The target is a YgjP-like metallopeptidase domain-containing protein: MKKSATPDWEPLEETVPFDLFKAEVQAWAQRLEVTPHEIHLRPMKRKWASCSSRGRLTFDTELLRQPAEFRREVIVHELLHLKVPNHGPLFKALLRAYLASDS

The starting binder is a nanobody, numbered sequentially along its chain: QVQLVESGGGLVQAGGSLRLSCAASRSMLLLNRVGWYRQAPGKQRELVADITKKLITNYADSVKGRFTIARDNAKNTAYLQMNSLKPEDTAVYYCNAEDYLEGGKELWGQGTQVTVSS

Computed backbone of the complex, before any changes:
Amino acid sequence: MKKSATPDWEPLEETVPFDLFKAEVQAWAQRLEVTPHEIHLRPMKRKWASCSSRGRLTFDTELLRQPAEFRREVIVHELLHLKVPNHGPLFKALLRAYLASDS
Amino acid sequence: QVQLVESGGGLVQAGGSLRLSCAASRSMLLLNRVGWYRQAPGKQRELVADITKKLITNYADSVKGRFTIARDNAKNTAYLQMNSLKPEDTAVYYCNAEDYLEGGKELWGQGTQVTVSS
Repeated sequence: MKKSATPDWEPLEETVPFDLFKAEVQAWAQRLEVTPHEIHLRPMKRKWASCSSRGRLTFDTELLRQPAEFRREVIVHELLHLKVPNHGPLFKALLRAYLASDS
Repeated sequence: QVQLVESGGGLVQAGGSLRLSCAASRSMLLLNRVGWYRQAPGKQRELVADITKKLITNYADSVKGRFTIARDNAKNTAYLQMNSLKPEDTAVYYCNAEDYLEGGKELWGQGTQVTVSS
């Protein structure tokens, strides 16, 4: 039926402010030595995030309510597309390495 | 890689119920979408139901009102509750998902047989 927020299943985790999220993205962009062209937040029905060929990053607004570790995985994954365009072995190896180095 | 393992299939009389489970080997948050396809002998595989990460459901017309899909992120499991089963529901049911981290790659389980007898 209609999509709705499901607050009865939601843990007590609070929504991260947009400015803090954007700062987190920019901090990771600096570590990966990439520069996103645009960073947007909008509701997305199927994907957590996307990266256009022109470097526009779009993140689902619901990501701000997810655990920080999951948010980090999504952020690094999307930024890495600015450095390595496909999901080949190099992409996967770099993703694993960056995520492992951030304890 | 996320692995999908189905369970809950079997033989049931018409009008009966079954619940299928699809267990994911990693967090369900990684799946943009998870759902069920079915394939009867001699027919093409068809979508039965799926559910997005935002809990938006989609059902084939032939199962609306009888089947209910749900996902439990805490248990890394999706469920298909099948009520009022008919002989035409007889098929192999496959769990299917779209893996966010693998660029939206489709993942498939090995399938579980559902047989509905008269």

All structures and binding effects described here are computed, not measured.

## Y100K

Would Y100K in the binder's CDR3 likely compromise its hold on the target? Yes, the predicted hold weakens, so the starting design remains the reference. Neither version can be placed reliably on the target, so contacts cannot explain why.

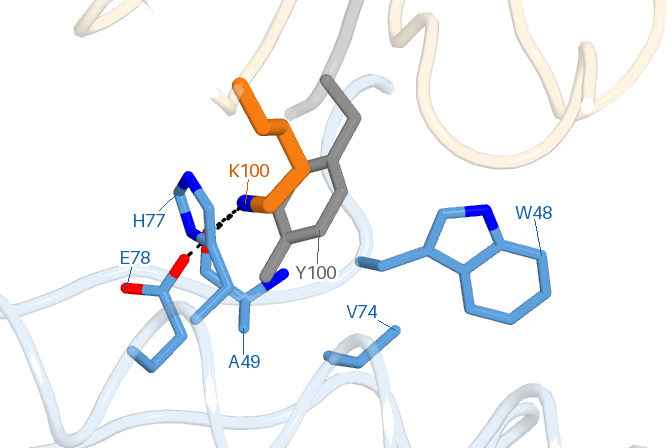
Y100K is shown with the old side chain gray, the new one orange, and target W48, A49, V74, H77 and E78 blue. Throughout, dashed lines are the polar contacts of just the one model drawn; some don't hold up in repeat predictions, and the text doesn't count them.

## K53R

Does K53R in CDR2 reduce how well the binder holds on? No, the predicted hold becomes firmer, and this design becomes the reference. Where the lysine version has no reliable placement, R53 hydrogen-bonds to the backbone of target R46 and K47, rests against W48 and forms a salt bridge with D60. Arginine's broad, charged tip probably helps by reaching several partners at once.

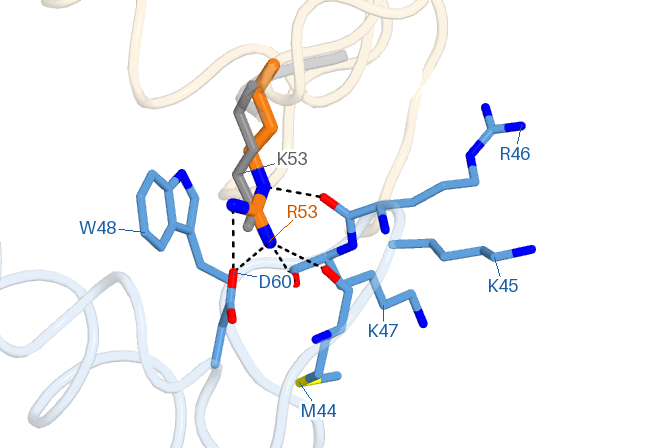
K53R is shown with target R46, K47, W48 and D60.

## L101M

Does L101M in CDR3 retain, exceed or fall short of the reference's binding? It is predicted to exceed it, and is kept. Like leucine, methionine lies against target E73 and H77. Its backbone keeps a hydrogen bond to H77 and loses one to H87, while binder Y100 gains one to H77. The flexible side chain may let the loop settle better.

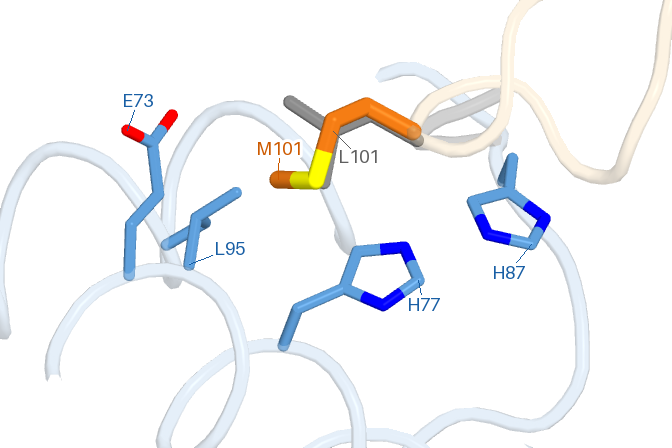
L101M is shown with target E73, H77 and H87.

## K54R

Would K54R in CDR2 loosen the binder's grip? Unlikely; the modelled grip stays about the same, and lysine remains. Both residues bond to the backbone of target M44 and pair with D60, while packing shifts from K45 to P43. Either positive side chain seems to serve.

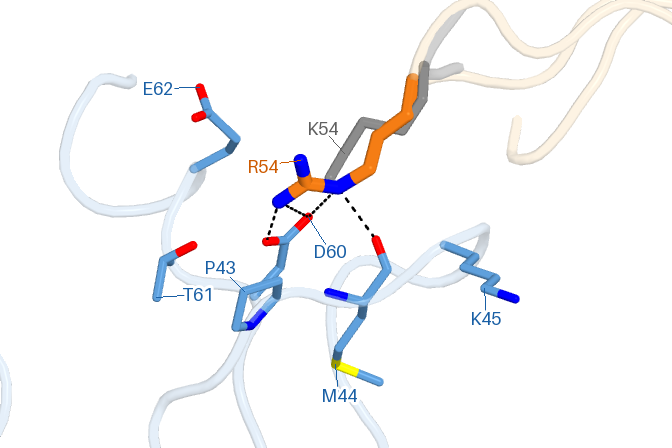
K54R is shown with target P43, M44, K45 and D60.

## R53S

Does R53S reduce the binder's hold? Yes, the predicted hold is reduced, so arginine stays. Serine still touches target W48 but, being short and neutral, loses the D60 salt bridge and the bonds to the R46 and K47 backbone. Binder K54 also moves its hydrogen bond from target M44 to K47.

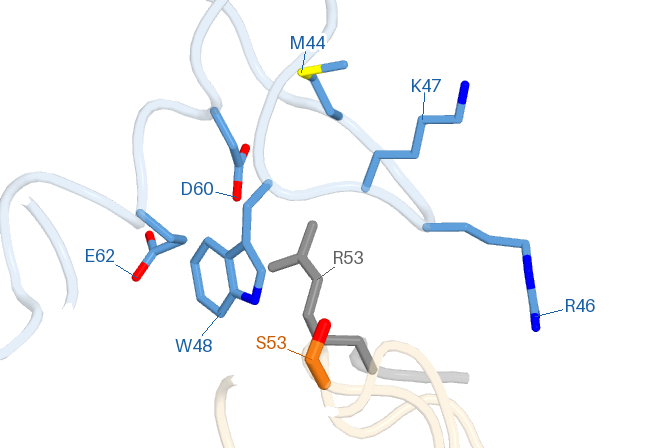
R53S is shown with target R46, K47, W48 and D60.

## N32A

How does N32A in CDR1 compare with the reference? Its predicted binding falls far short, and it is dropped. Asparagine touches target R46 and K47, whereas alanine reaches only R46. Binder R33 also loses its packing against R46, and Y100 its contact with target A49 and bond to H77, suggesting that the small side chain unsettles its neighbours.

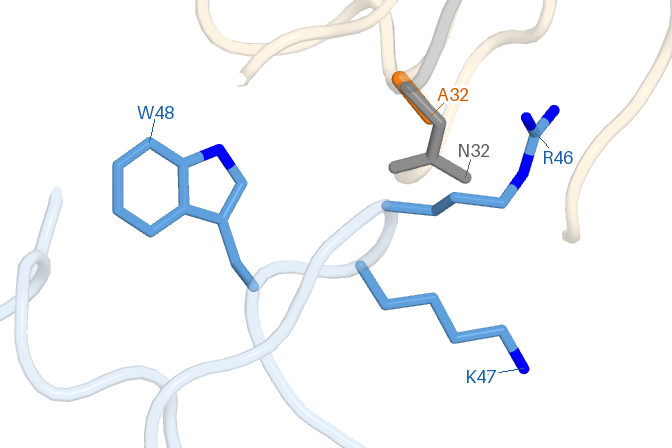
N32A is shown with target R46, K47 and W48.

## N32Y

Would N32Y compromise the hold? Yes, it is predicted to, and the reference stands. Tyrosine keeps the contacts with target R46 and K47, but binder R33 stops packing against R46, Y100 leaves target A49, and M101 loses its backbone bond to H77. The bulky ring may displace nearby loops.

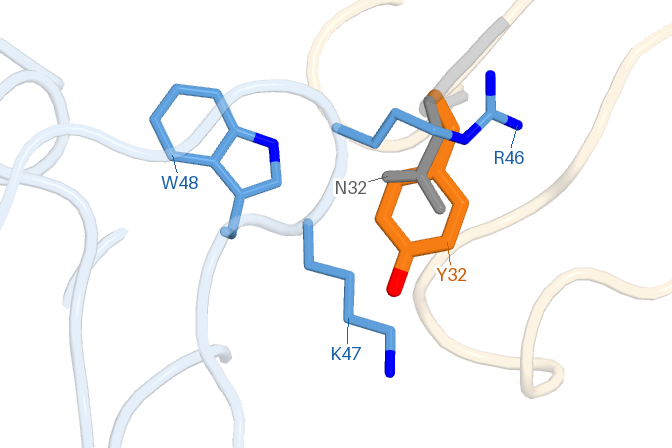
N32Y is shown with target R46, K47 and W48.

## N32L

Does N32L weaken the binder's grip? No, the computed grip becomes firmer, and leucine is carried forward. It touches target R46 and K47 as asparagine does, perhaps suiting their hydrocarbon stems better. Binder R53 gains a bond to the backbone of target M44, and binder R33 moves away from R46, which may ease repulsion between positive charges. Binder Y100 loses touch with target A49.

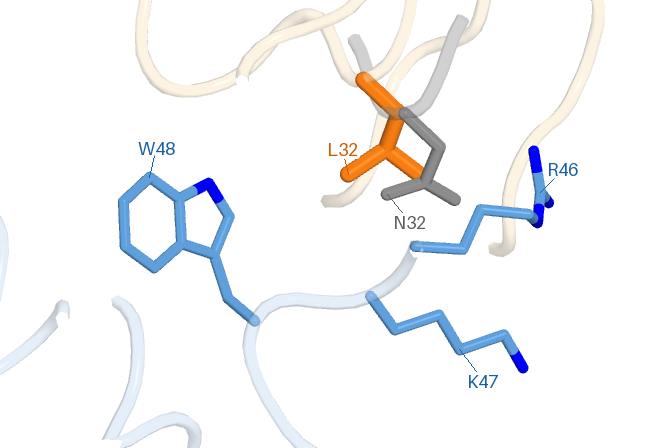
N32L is shown with target R46, K47 and W48.

## Y100F

Does Y100F match, beat or trail the reference? It roughly matches it in predicted binding, and is not adopted here. Both rings sit against target W48, V74 and H77. Phenylalanine lacks the hydroxyl that bonds to target E78, so that bond appears dispensable.

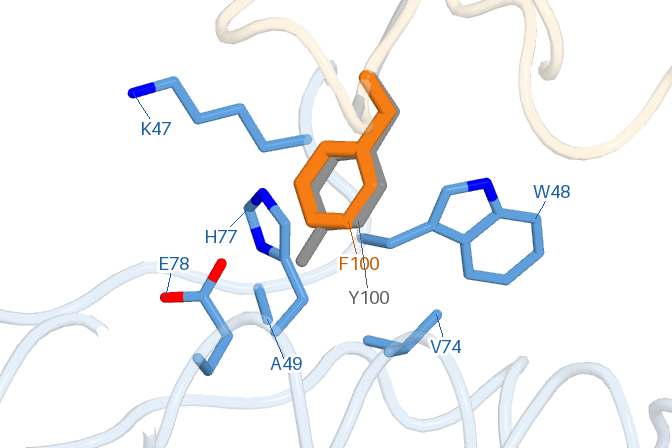
Y100F is shown with target W48, V74, H77 and E78.

## L29M

Would L29M in CDR1 loosen the hold? Yes, the modelled hold loosens, so leucine stays. Methionine keeps the backbone bond to target W48 and the contact with F70, but no longer packs against W48. That loss may outweigh a bond gained between binder Y100 and target H77.

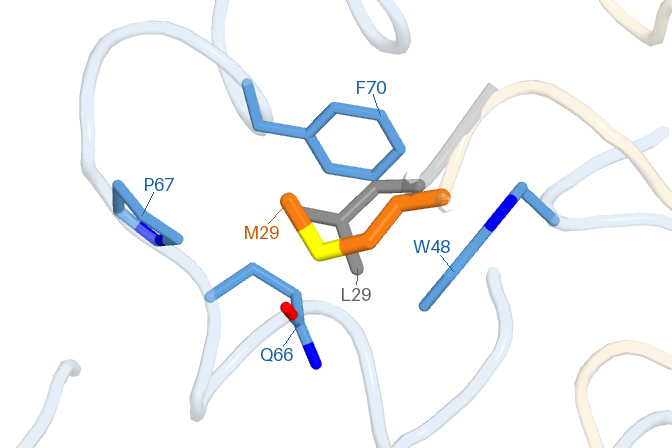
L29M is shown with target W48, Q66, P67 and F70.

## L29R

Does L29R reduce how well the binder holds on? No, the predicted hold is about the same, and the reference is unchanged. Arginine also gives up packing against target W48, but adds a hydrogen bond to Q66 and a contact with P67, which may compensate.

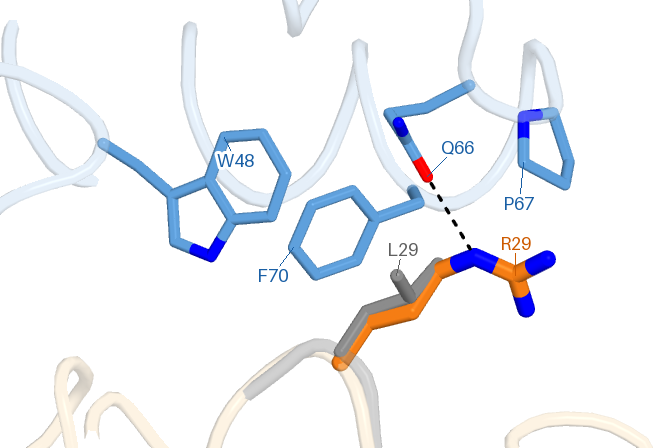
L29R is shown with target W48, Q66, P67 and F70.

## L32F

Does L32F retain, exceed or fall short of the reference's binding? It is predicted to fall far short, and is discarded. Phenylalanine touches target R46 and K47 just as leucine does, so the contacts do not explain the drop. Together with N32Y, it suggests that rings fit poorly here.

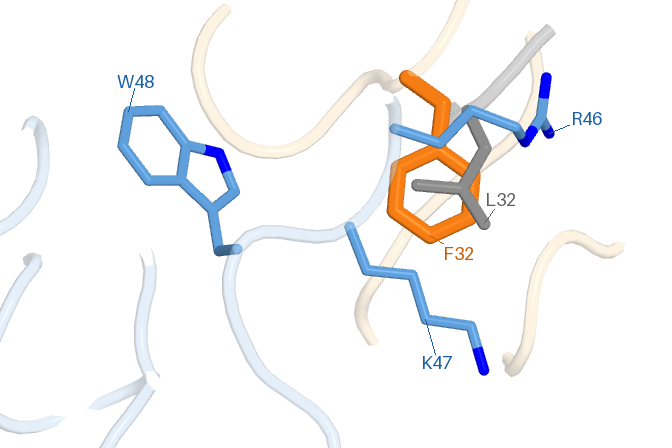
L32F is shown with target R46, K47 and W48.

## R53K

Would R53K compromise the binder's hold? Yes, the predicted loss is large, and arginine stays. Lysine keeps the salt bridge with target D60 and the bond to M44, but loses those to the R46 and K47 backbone. Binder L32 also parts from R46. Positive charge alone is apparently not enough.

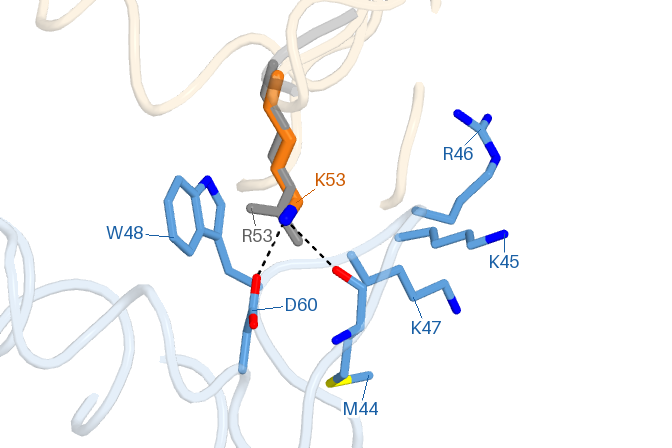
R53K is shown with target M44, R46, K47, W48 and D60.

## L29I

Does L29I reduce the binder's grip? Yes, the computed grip is greatly reduced, so leucine remains. Isoleucine keeps the contacts with target W48 and F70 and even adds Q66, leaving the result unexplained. Branching next to the backbone might strain the loop.

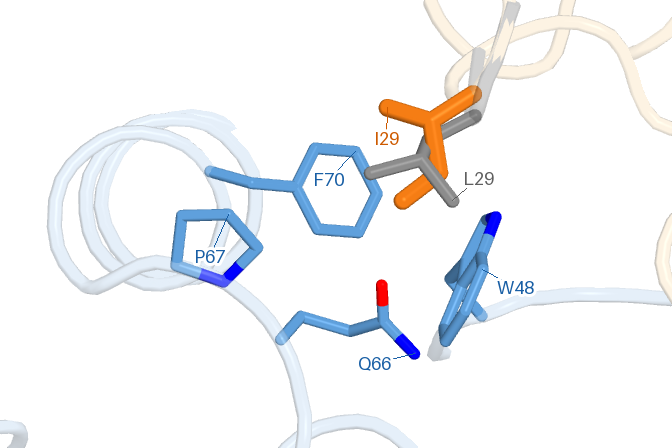
L29I is shown with target W48, Q66, P67 and F70.

## L30W

How does L30W in CDR1 compare with the reference? It exceeds it in predicted binding and takes its place. Leucine touches only target F70, while tryptophan spreads across F70, E73, V74 and H77 and hydrogen-bonds to E73.

Nearby, binder L29 reaches target P67, and binder Y100 trades V74 for K47 and a bond to the A49 backbone. Target E73 loses its salt bridge with binder R26 and its contact with M101, but wider coverage of the helix probably outweighs this.

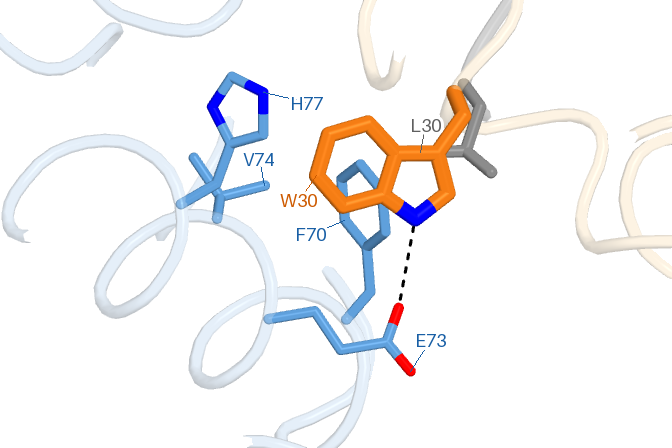
L30W is shown with target F70, E73, V74 and H77.

## K54R alongside W30

Would K54R compromise the hold of this newer reference? Unlikely; the predicted hold again stays about the same, and the mutation is set aside. Arginine preserves the bonds to target M44 and D60, and adds packing against K45 to no evident benefit.

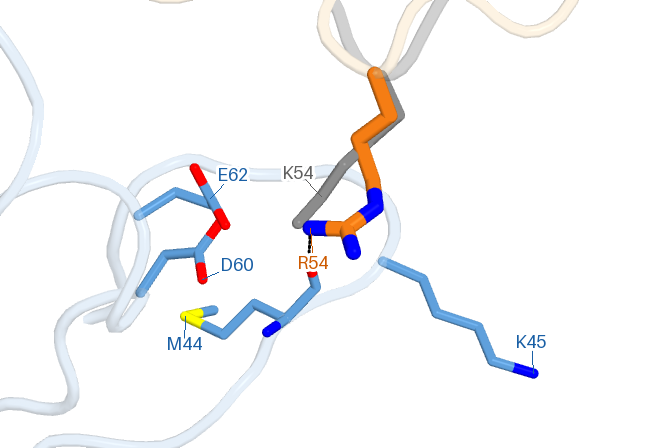
K54R is shown with target M44, K45, D60 and E62.

## K54R, Y100F and E102Q

Do K54R, Y100F and E102Q together reduce the binder's hold? No, the predicted hold becomes firmer, and all three are kept. R54 maintains the bonds to target M44 and D60. F100 still lies against target K47, W48, A49 and H77, without tyrosine's hydrogen bonds to A49 and E78. In CDR3, Q102 gives up glutamate's salt bridge with target K92 and only grazes H87 and K92.

These losses do not explain the gain. K54R and Y100F each change little alone, but E102Q is never tested separately, so no single mutation can take the credit.

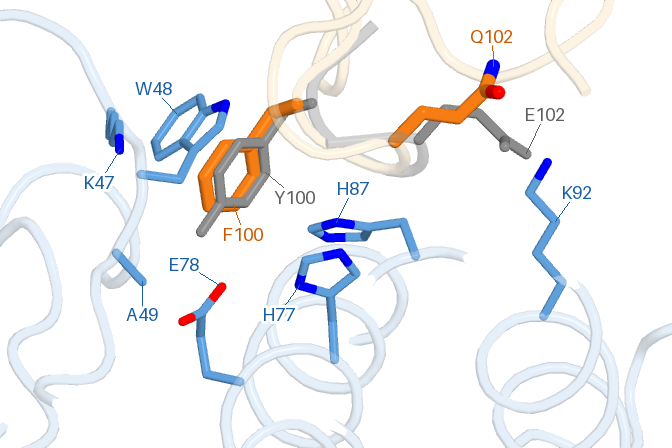
Y100F and E102Q are shown with target K47, W48, A49, H77, E78, H87 and K92.

## What the target wants

The best design overall, predicted to bind far better than the start, carries L30W, N32L, K53R, K54R, Y100F, L101M and E102Q: QVQLVESGGGLVQAGGSLRLSCAASRSMLWLLRVGWYRQAPGKQRELVADITRRLITNYADSVKGRFTIARDNAKNTAYLQMNSLKPEDTAVYYCNAEDFMQGGKELWGQGTQVTVSS

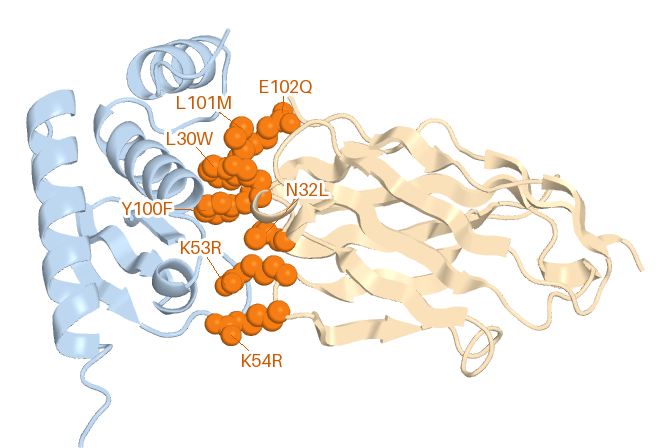
The final complex is shown with the target pale blue, the binder pale orange and the mutated side chains as orange spheres.

The predictions favor a binder that grips both the target's M44 to W48 loop and its helical face from F70 to H77. On the loop side, they favor arginine at binder position 53, bonding to the backbone while pairing with target D60, and either lysine or arginine at 54. Position 32 does best with leucine, a medium-sized nonpolar side chain. Binder E98 adds a salt bridge with target R46, though it is never varied.

Toward the helix, they favor tryptophan at binder position 30, an aromatic ring at 100 with or without a hydroxyl, and methionine at 101. Position 29 suits leucine and tolerates arginine, and the best design needs no salt bridge from 102. The substitutions to avoid, by these predictions, are lysine or serine at 53, alanine or an aromatic ring at 32, isoleucine or methionine at 29 and, less certainly, lysine at 100.